The starting design is a 91-residue minibinder that lays two helices against its target, a RelE family toxin of a type II toxin-antitoxin system from Sorangiineae bacterium MSr11954.

Starting design: MSREELEEDLRYYQAKLEEAREEMESVRREIREARALVARAEAAGPESPAGRERLEELKDTLGKLELQFRIVERMAKRVAEVIAFLIEALQ

Target: MLYSIEYTTHALKFLQALPRETGEVLFDAIERLVDNPKRKGSVRRGNTPSTFYVRVEARDQRYRVSYEIREQRLVIIVLKVNEARVRRRQ

Modelled complex:
């Protein structure tokens, strides 16, 4: 299926601030979404049926990539990338 | 999809492609400058801890710029493929 990938300014700035190796791992993971936008491990985000996230591990850190699939326009929009927080034990 | 919707999408993606090409050119210039700085610093062969740290900072900056270029370049390629699809659909 033919998809383009777009990045919000926020997502691009986050990726550009990462160490190169970390940024490349995230870039590769995002590029793989074209082949399978709802791949294993993607989770629908909130109440929006076209918004998802995936977790990506790089250099012992876990990241969350939030993205939107606009099927009519054949585009995946990377909304933001952020570092995933470890839940506190109770 | 109506012809009007296809033409609207075509204009949208053509603008996106133009924006991406401008960004690529800007980043390409920064890469050339960063490469020159790295080459100069390597030729000097820094021996102090501060000089070696500066060289590593220059290499890190270059690496980030090279990744930025790859991201925009891939986006531009995918947008161009969508444009080609839309042009075909408008025939």
């Amino acid at each position: 299926m033919l998809y383009s990938i777009e990045y919000t300014t926020h997502a691009l700035k986050f990726l550009q601030a990462l160490p190169r190796e970390t940024g490349e791992v995230l870039f590769d993971a995002i590029e793989r979404l074209v082949d399978n936008p709802k791949r294993k491990g993607s989770v629908r985000r909130g109440n929006t049926p076209s918004t998802f996230y995936v977790r990506v591990e790089a250099r012992d850190q876990r990241y969350r990539v939030s993205y939107e699939i606009r099927e009519q326009r054949l585009v995946i929009i990377v909304l933001k990338v952020n570092e995933a927080r470890v839940r506190r034990r109770q | 999809m109506s012809r009007e919707e296809l033409e609207e999408d075509l204009r949208y993606y053509q603008a996106k492609l133009e924006e991406a090409r401008e960004e690529m050119e800007s980043v390409r210039r920064e890469i050339r400058e960063a490469r020159a700085l790295v080459a100069r610093a390597e030729a000097a062969g820094p021996e102090s801890p501060a000089g070696r740290e500066r060289l590593e900072e220059l290499k890190d900056t270059l690496g980030k710029l090279e990744l930025q270029f790859r991201i925009v370049e891939r986006m531009a390629k995918r947008v161009a493929e969508v444009i080609a699809f839309l042009i075909e659909a408008l025939q």

On binder helix 2, L67 and I71 sit against target F27, while R70, R74 and R78 form salt bridges with target E24 or E31. Helix 1 uses D9, Y12 and Y13 to reach the area around target E6 and R73. All structures and outcomes here are computed from predicted interfaces, not measured. Each round tests one swap in the working design, the highest-ranking binder so far.

## Round 1: R78M

Binder R78, on helix 2, touches target S4 and V34 and forms a salt bridge with target E31. With methionine there, the design ranks far lower, so arginine stays. No reliable pose emerges. Methionine is long but neutral, which suggests that arginine's charged, hydrogen-bonding tip matters.

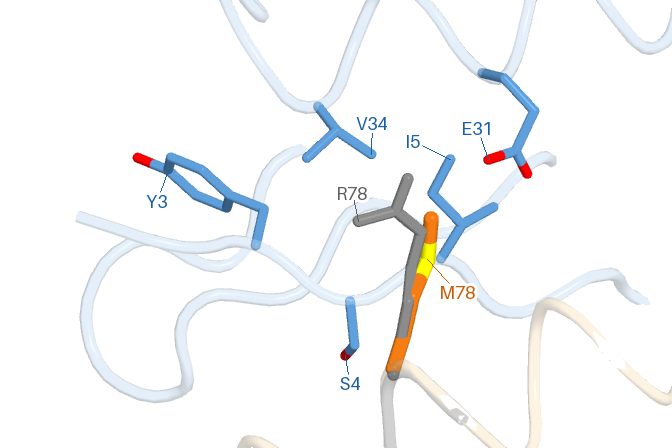
R78M, with the old side chain in gray, the new one in orange, and target residues including S4, E31 and V34 in blue. Here and below, any dashes link polar atoms that lie close in one sampled model; the text counts only contacts that most of the models share.

## Round 2: K16Y

Tyrosine replaces binder K16, a helix 1 residue that only grazes target E6. The variant ranks lower and is set aside. Its placement on the target is uncertain, so contacts offer no explanation, though a rigid ring may fit poorly here.

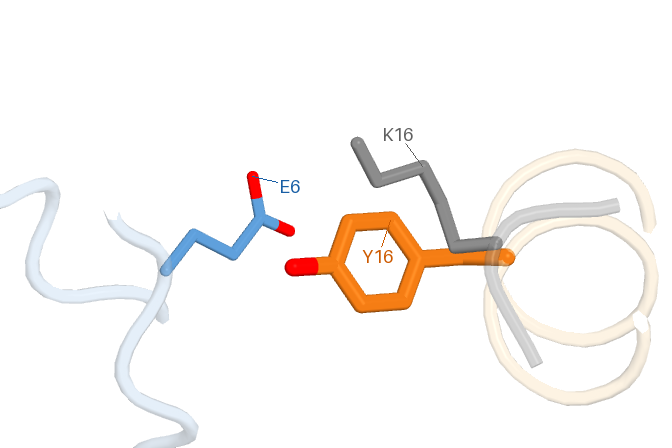
K16Y beside target E6.

## Round 3: K16R

The same lysine, at the fringe of target E6, now becomes arginine. The ranking is essentially unchanged, and K16 remains. Arginine makes equally faint contact, while binder I71 picks up target L12. One flexible, positive side chain apparently serves as well as the other.

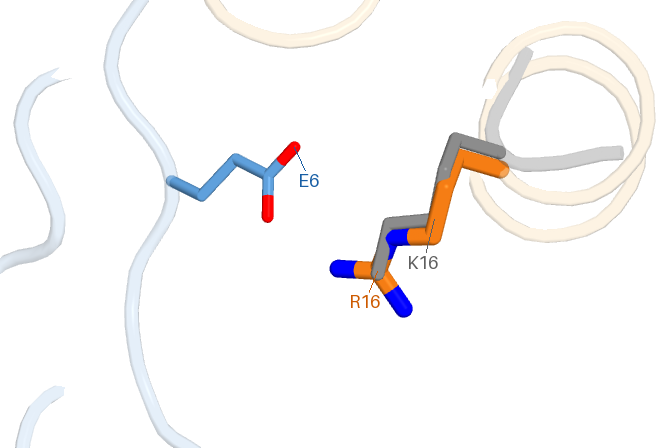
K16R beside target E6.

## Round 4: I71L

Binder I71, on helix 2, nestles against target Y7 and F27. Swapping it for leucine sends the design far lower in rank, and isoleucine is retained. The complex can no longer be modelled with confidence. Because these side chains differ only in branching, the aromatic patch probably demands a particular shape as well as hydrophobicity.

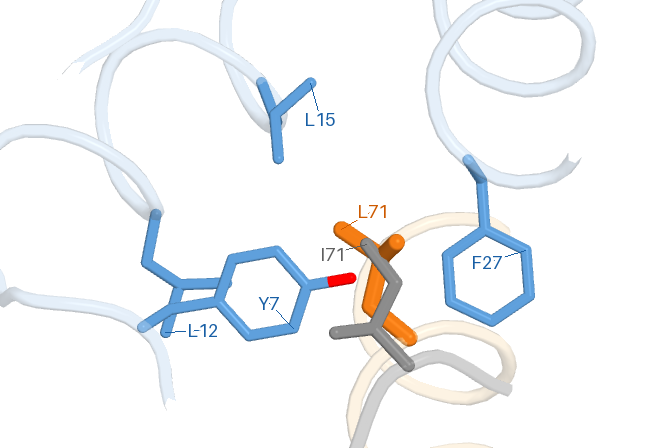
I71L among target Y7, L12, L15 and F27.

## Round 5: V82F

Phenylalanine takes the place of binder V82, which has no consistent target contact from its site on helix 2. This design ranks lower and is dropped. The prediction settles on no dependable arrangement, so crowding by the larger ring is only a possibility.

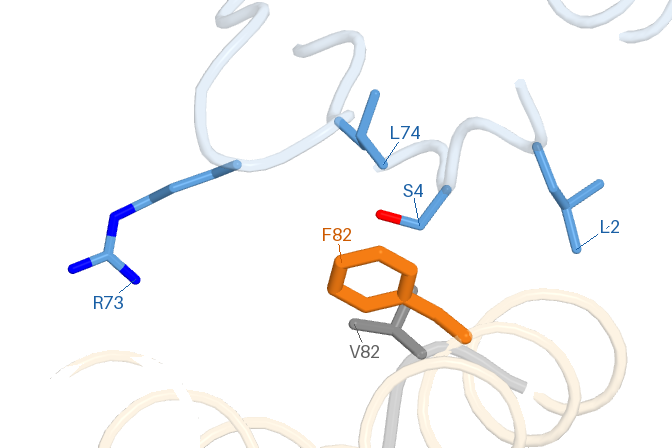
V82F near target L2, S4, R73 and L74.

## Round 6: D60E

Binder D60, on helix 2, also lacks a regular partner. Lengthened to glutamate, it gives a design that ranks higher and becomes the working design. E60 forms a salt bridge with target loop residue R20 and hydrogen-bonds to its backbone, so the extra methylene seems to supply the needed reach. Binder E66 gives up its own bridge to that arginine, and binder F85 gains contact with target L74.

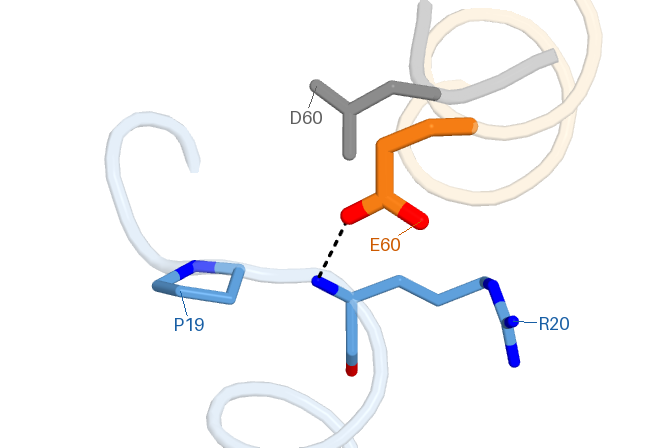
D60E beside target P19 and R20.

## Round 7: D9N

On helix 1, binder D9 forms a salt bridge with target R73. Its neutral counterpart, asparagine, ranks far higher and is carried forward alongside E60. N9 lies against target R73 and hydrogen-bonds both to it and to the backbone of target Q72. Binder Y12 rests on target R73, and binder Y13 gains a hydrogen bond to target S4. An amide can donate as well as accept hydrogen bonds, which may suit this site better than a charge does.

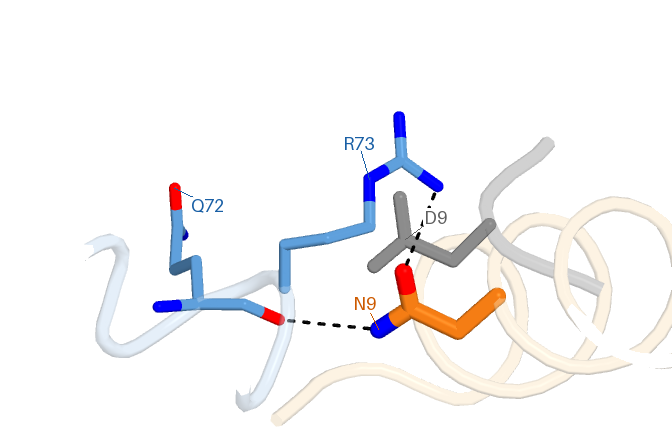
D9N beside target Q72 and R73.

## Round 8: K16M

In the working design, binder K16 now leans on target E6. A swap to methionine ranks lower, so lysine stays. M16 still touches target E6, but binder Y12 loses its packing against target R73. That indirect loss may contribute, although the cause is unclear.

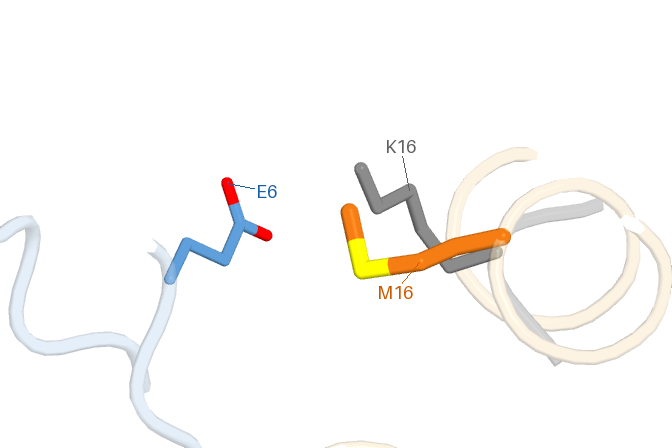
K16M beside target E6.

## Round 9: V82I

Binder V82, by now in contact with target L2 and L74, is enlarged to isoleucine. The two designs rank about level, and valine is kept. I82 extends to target Y3 and S4 as well. There appears to be room for another carbon, but little to gain from it.

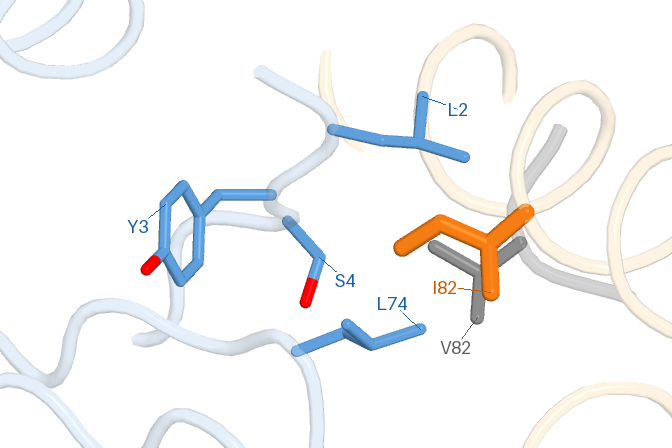
V82I among target L2, Y3, S4 and L74.

## Round 10: R78A

Alanine truncates binder R78, which touches target S4 and V34 and pairs with target E31. The result ranks far lower and is discarded. A78 reaches only target S4, and a new contact between binder M75 and target I5 does not compensate. Together with R78M, this suggests that the site needs both length and a charged tip.

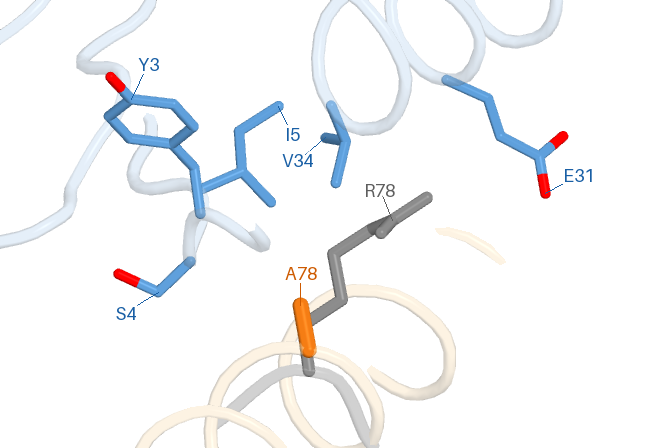
R78A with target Y3, S4, I5, E31 and V34.

## Round 11: F85L

Near the end of helix 2, binder F85 covers target L2 and L74. Leucine in its place ranks lower, leaving the working design as it was. L85 holds no lasting contact with the target, probably because it is too short to reach the hydrophobic patch that the ring spans.

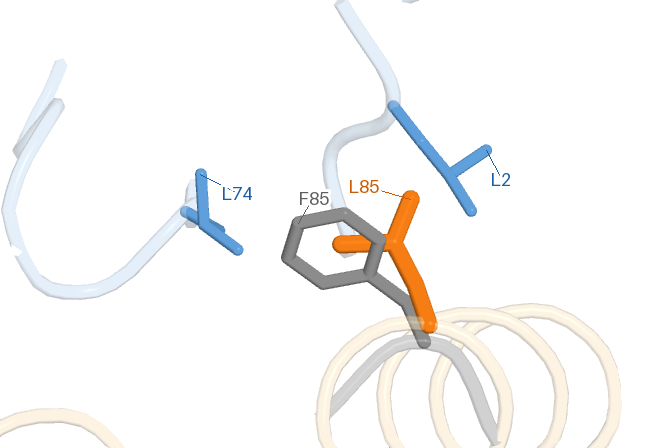
F85L near target L2 and L74.

## Round 12: Y13H

Binder Y13, on helix 1, rests on target R73 and hydrogen-bonds to target S4 and the backbone of target R73 and L74. Histidine here ranks higher and joins the working design. H13 keeps only the bond to target S4. Meanwhile, binder M75 gains target I5 and Y7, and binder R78 adds a salt bridge to target D35. The smaller ring may let helix 2 settle more favorably, outweighing the local losses.

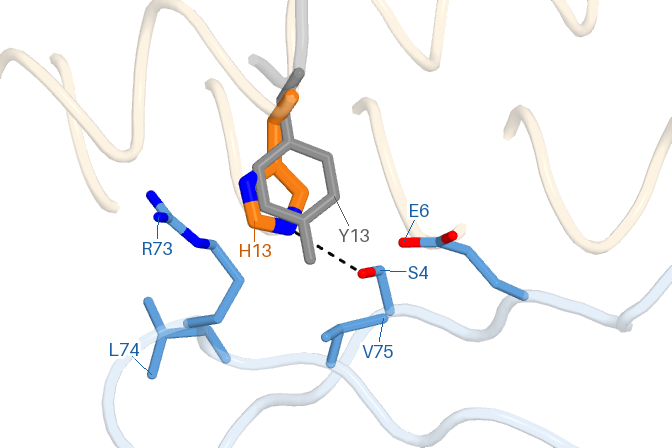
Y13H with target S4, E6, R73, L74 and V75.

## Round 13: V79N

Binder V79, on helix 2, just brushes target S4. Asparagine leaves the ranking about where it was and is not adopted. N79 is similarly peripheral, which may explain the tolerance. Elsewhere, binder H13 gains contacts with target L74 and the backbone of target R73, while binder K64 slips off target R20.

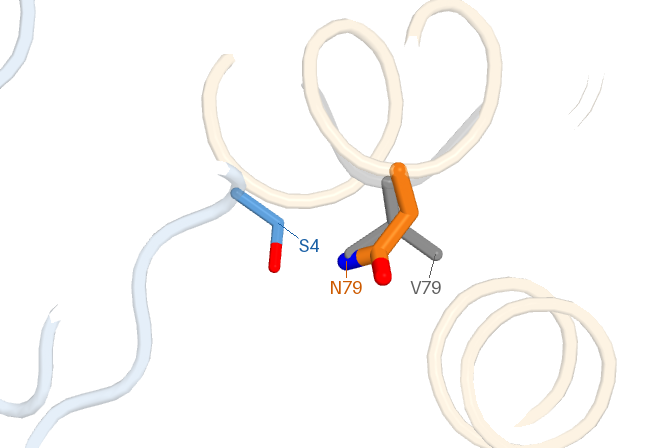
V79N near target S4.

## Round 14: L67A

Binder L67, on helix 2, lies across a target helix at G23, E24 and F27. Cutting it back to alanine lowers the rank, so leucine remains. A67 only skims target R20 and E24, and binder E60 and K64 lose backbone hydrogen bonds to the nearby target loop. New contacts from binder H13 to target L74 and binder R74 to target D28 do not make up the difference. Leucine likely fills the space over the glycine and steadies this end of the interface.

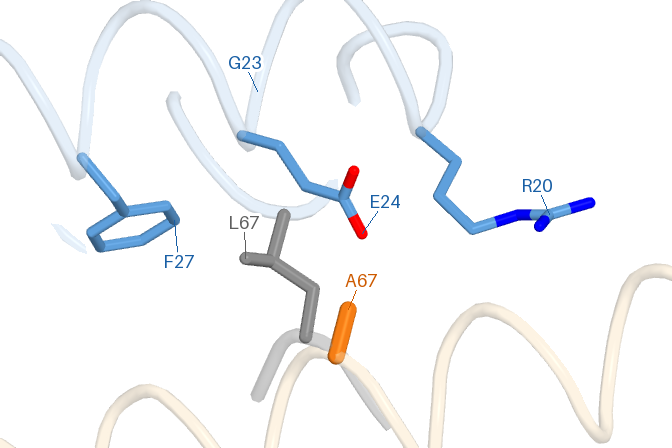
L67A with target R20, G23, E24 and F27.

## Round 15: R74D

Aspartate reverses the charge of binder R74, a helix 2 residue that touches target F27 and forms a salt bridge with target E31. The rank hardly moves, and R74 stays. D74 still meets target F27 but sits near the like charge of target E31, which also loses its salt bridge and backbone hydrogen bond with binder R78. The contacts do not explain this tolerance, though the bridge from binder R78 to target D35 may help.

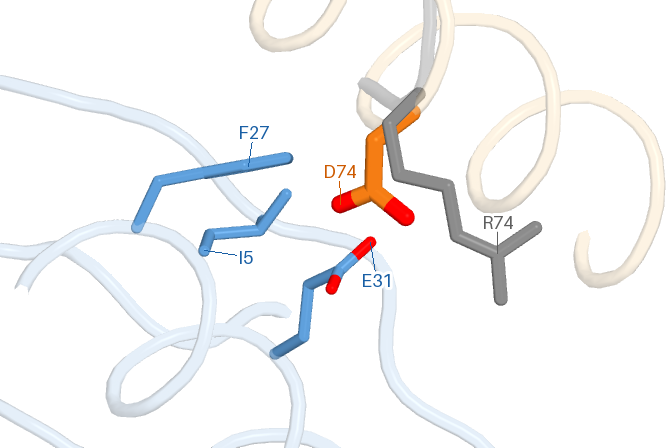
R74D with target I5, F27 and E31.

## Round 16: Q68H

Binder Q68, on helix 2, makes only glancing contact with target Q16. The histidine variant ranks about the same and is not carried forward. H68 does hydrogen-bond to target Q16, but such a bond at the rim may do little more than replace one to water.

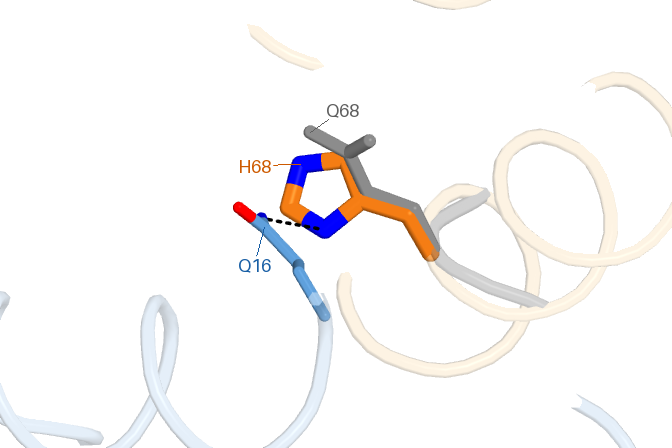
Q68H beside target Q16.

## Round 17: K16L

Binder K16, which at this stage both touches target E6 and forms a salt bridge with it, becomes leucine. The ranking holds steady, and lysine is retained. L16 keeps the contact without the charge, binder H13 gains target L74, and binder M75 loses target Y7. The bridge thus seems dispensable, and lost charge alone is unlikely to explain the earlier methionine result.

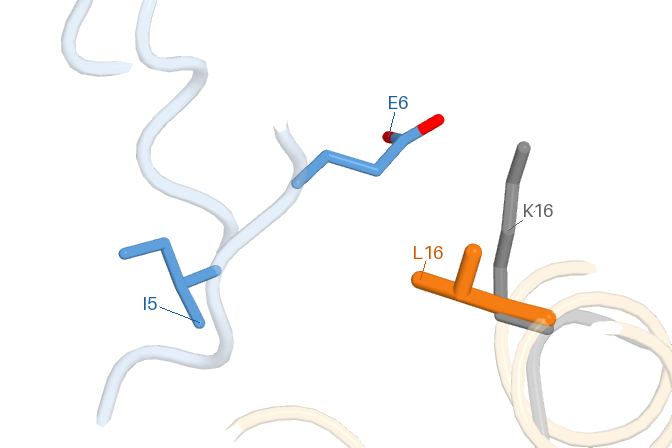
K16L beside target I5 and E6.

## Round 18: K16R

Arginine is tried again in place of binder K16, now that the lysine pairs with target E6. It ranks on a par with the working design, which is unchanged. R16 lies against target E6 without a salt bridge, again suggesting that this pairing contributes little.

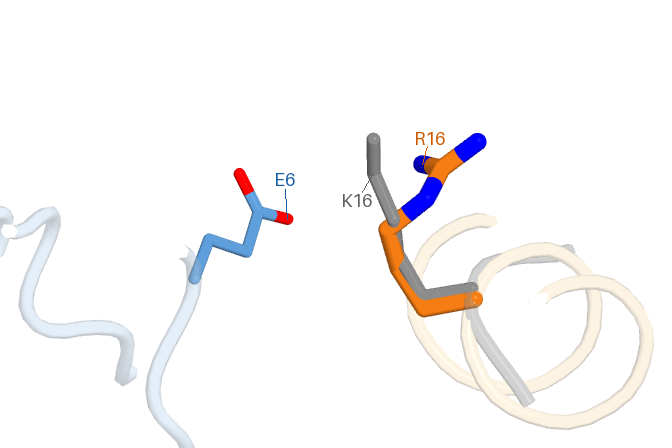
K16R next to target E6.

## Round 19: V82Y

Tyrosine replaces binder V82, now seated among target L2, Y3, S4 and L74. This variant ranks far lower, and valine stays. Y82 lies against target R73 and L74 and hydrogen-bonds to the backbone of the former. Binder Q68 and M75 gain contacts, but binder M1, H13 and K64 lose theirs with target L74, S4 and L18, respectively. As with phenylalanine, the ring is probably too bulky for a site that accepts valine or isoleucine.

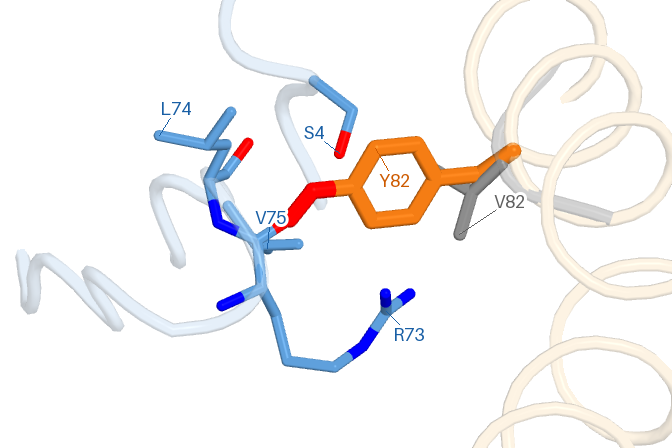
V82Y, with the old binder laid onto the new pose, near target S4, R73, L74 and V75.

## The resulting design

The best design overall carries D9N/Y13H/D60E. It ranks far higher than the start, and its interface is predicted with confidence.

Final design: MSREELEENLRYHQAKLEEAREEMESVRREIREARALVARAEAAGPESPAGRERLEELKETLGKLELQFRIVERMAKRVAEVIAFLIEALQ

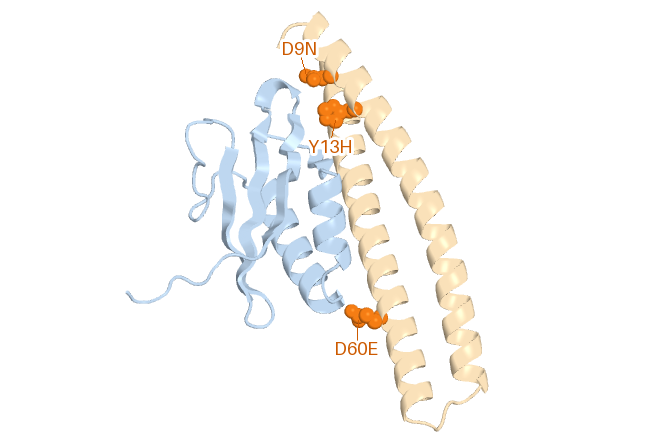
The whole final complex, with the target in pale blue, the binder in pale orange and the side chains that differ from the start as orange spheres.

The predictions favor closely fitted hydrophobic side chains along binder helix 2: leucine at 67 over target G23 and F27, isoleucine at 71 against target Y7 and F27, and valine or isoleucine at 82 with phenylalanine at 85 over target L2 and L74. They also favor arginine at 78, facing target E31 and D35.

Around this core, they favor polar groups with suitable reach and geometry: glutamate at 60 for target R20, asparagine at 9 for target Q72 and R73, and histidine at 13 for target S4. Binder positions 68, 74 and 79 each tolerate the one swap tried, and position 16 accepts arginine or leucine, although tyrosine and methionine rank lower in earlier working designs.

For predicted binding, the changes to avoid are removing the arginine at 78, shortening 67 or 85, altering the branching at 71, and placing an aromatic ring at 82.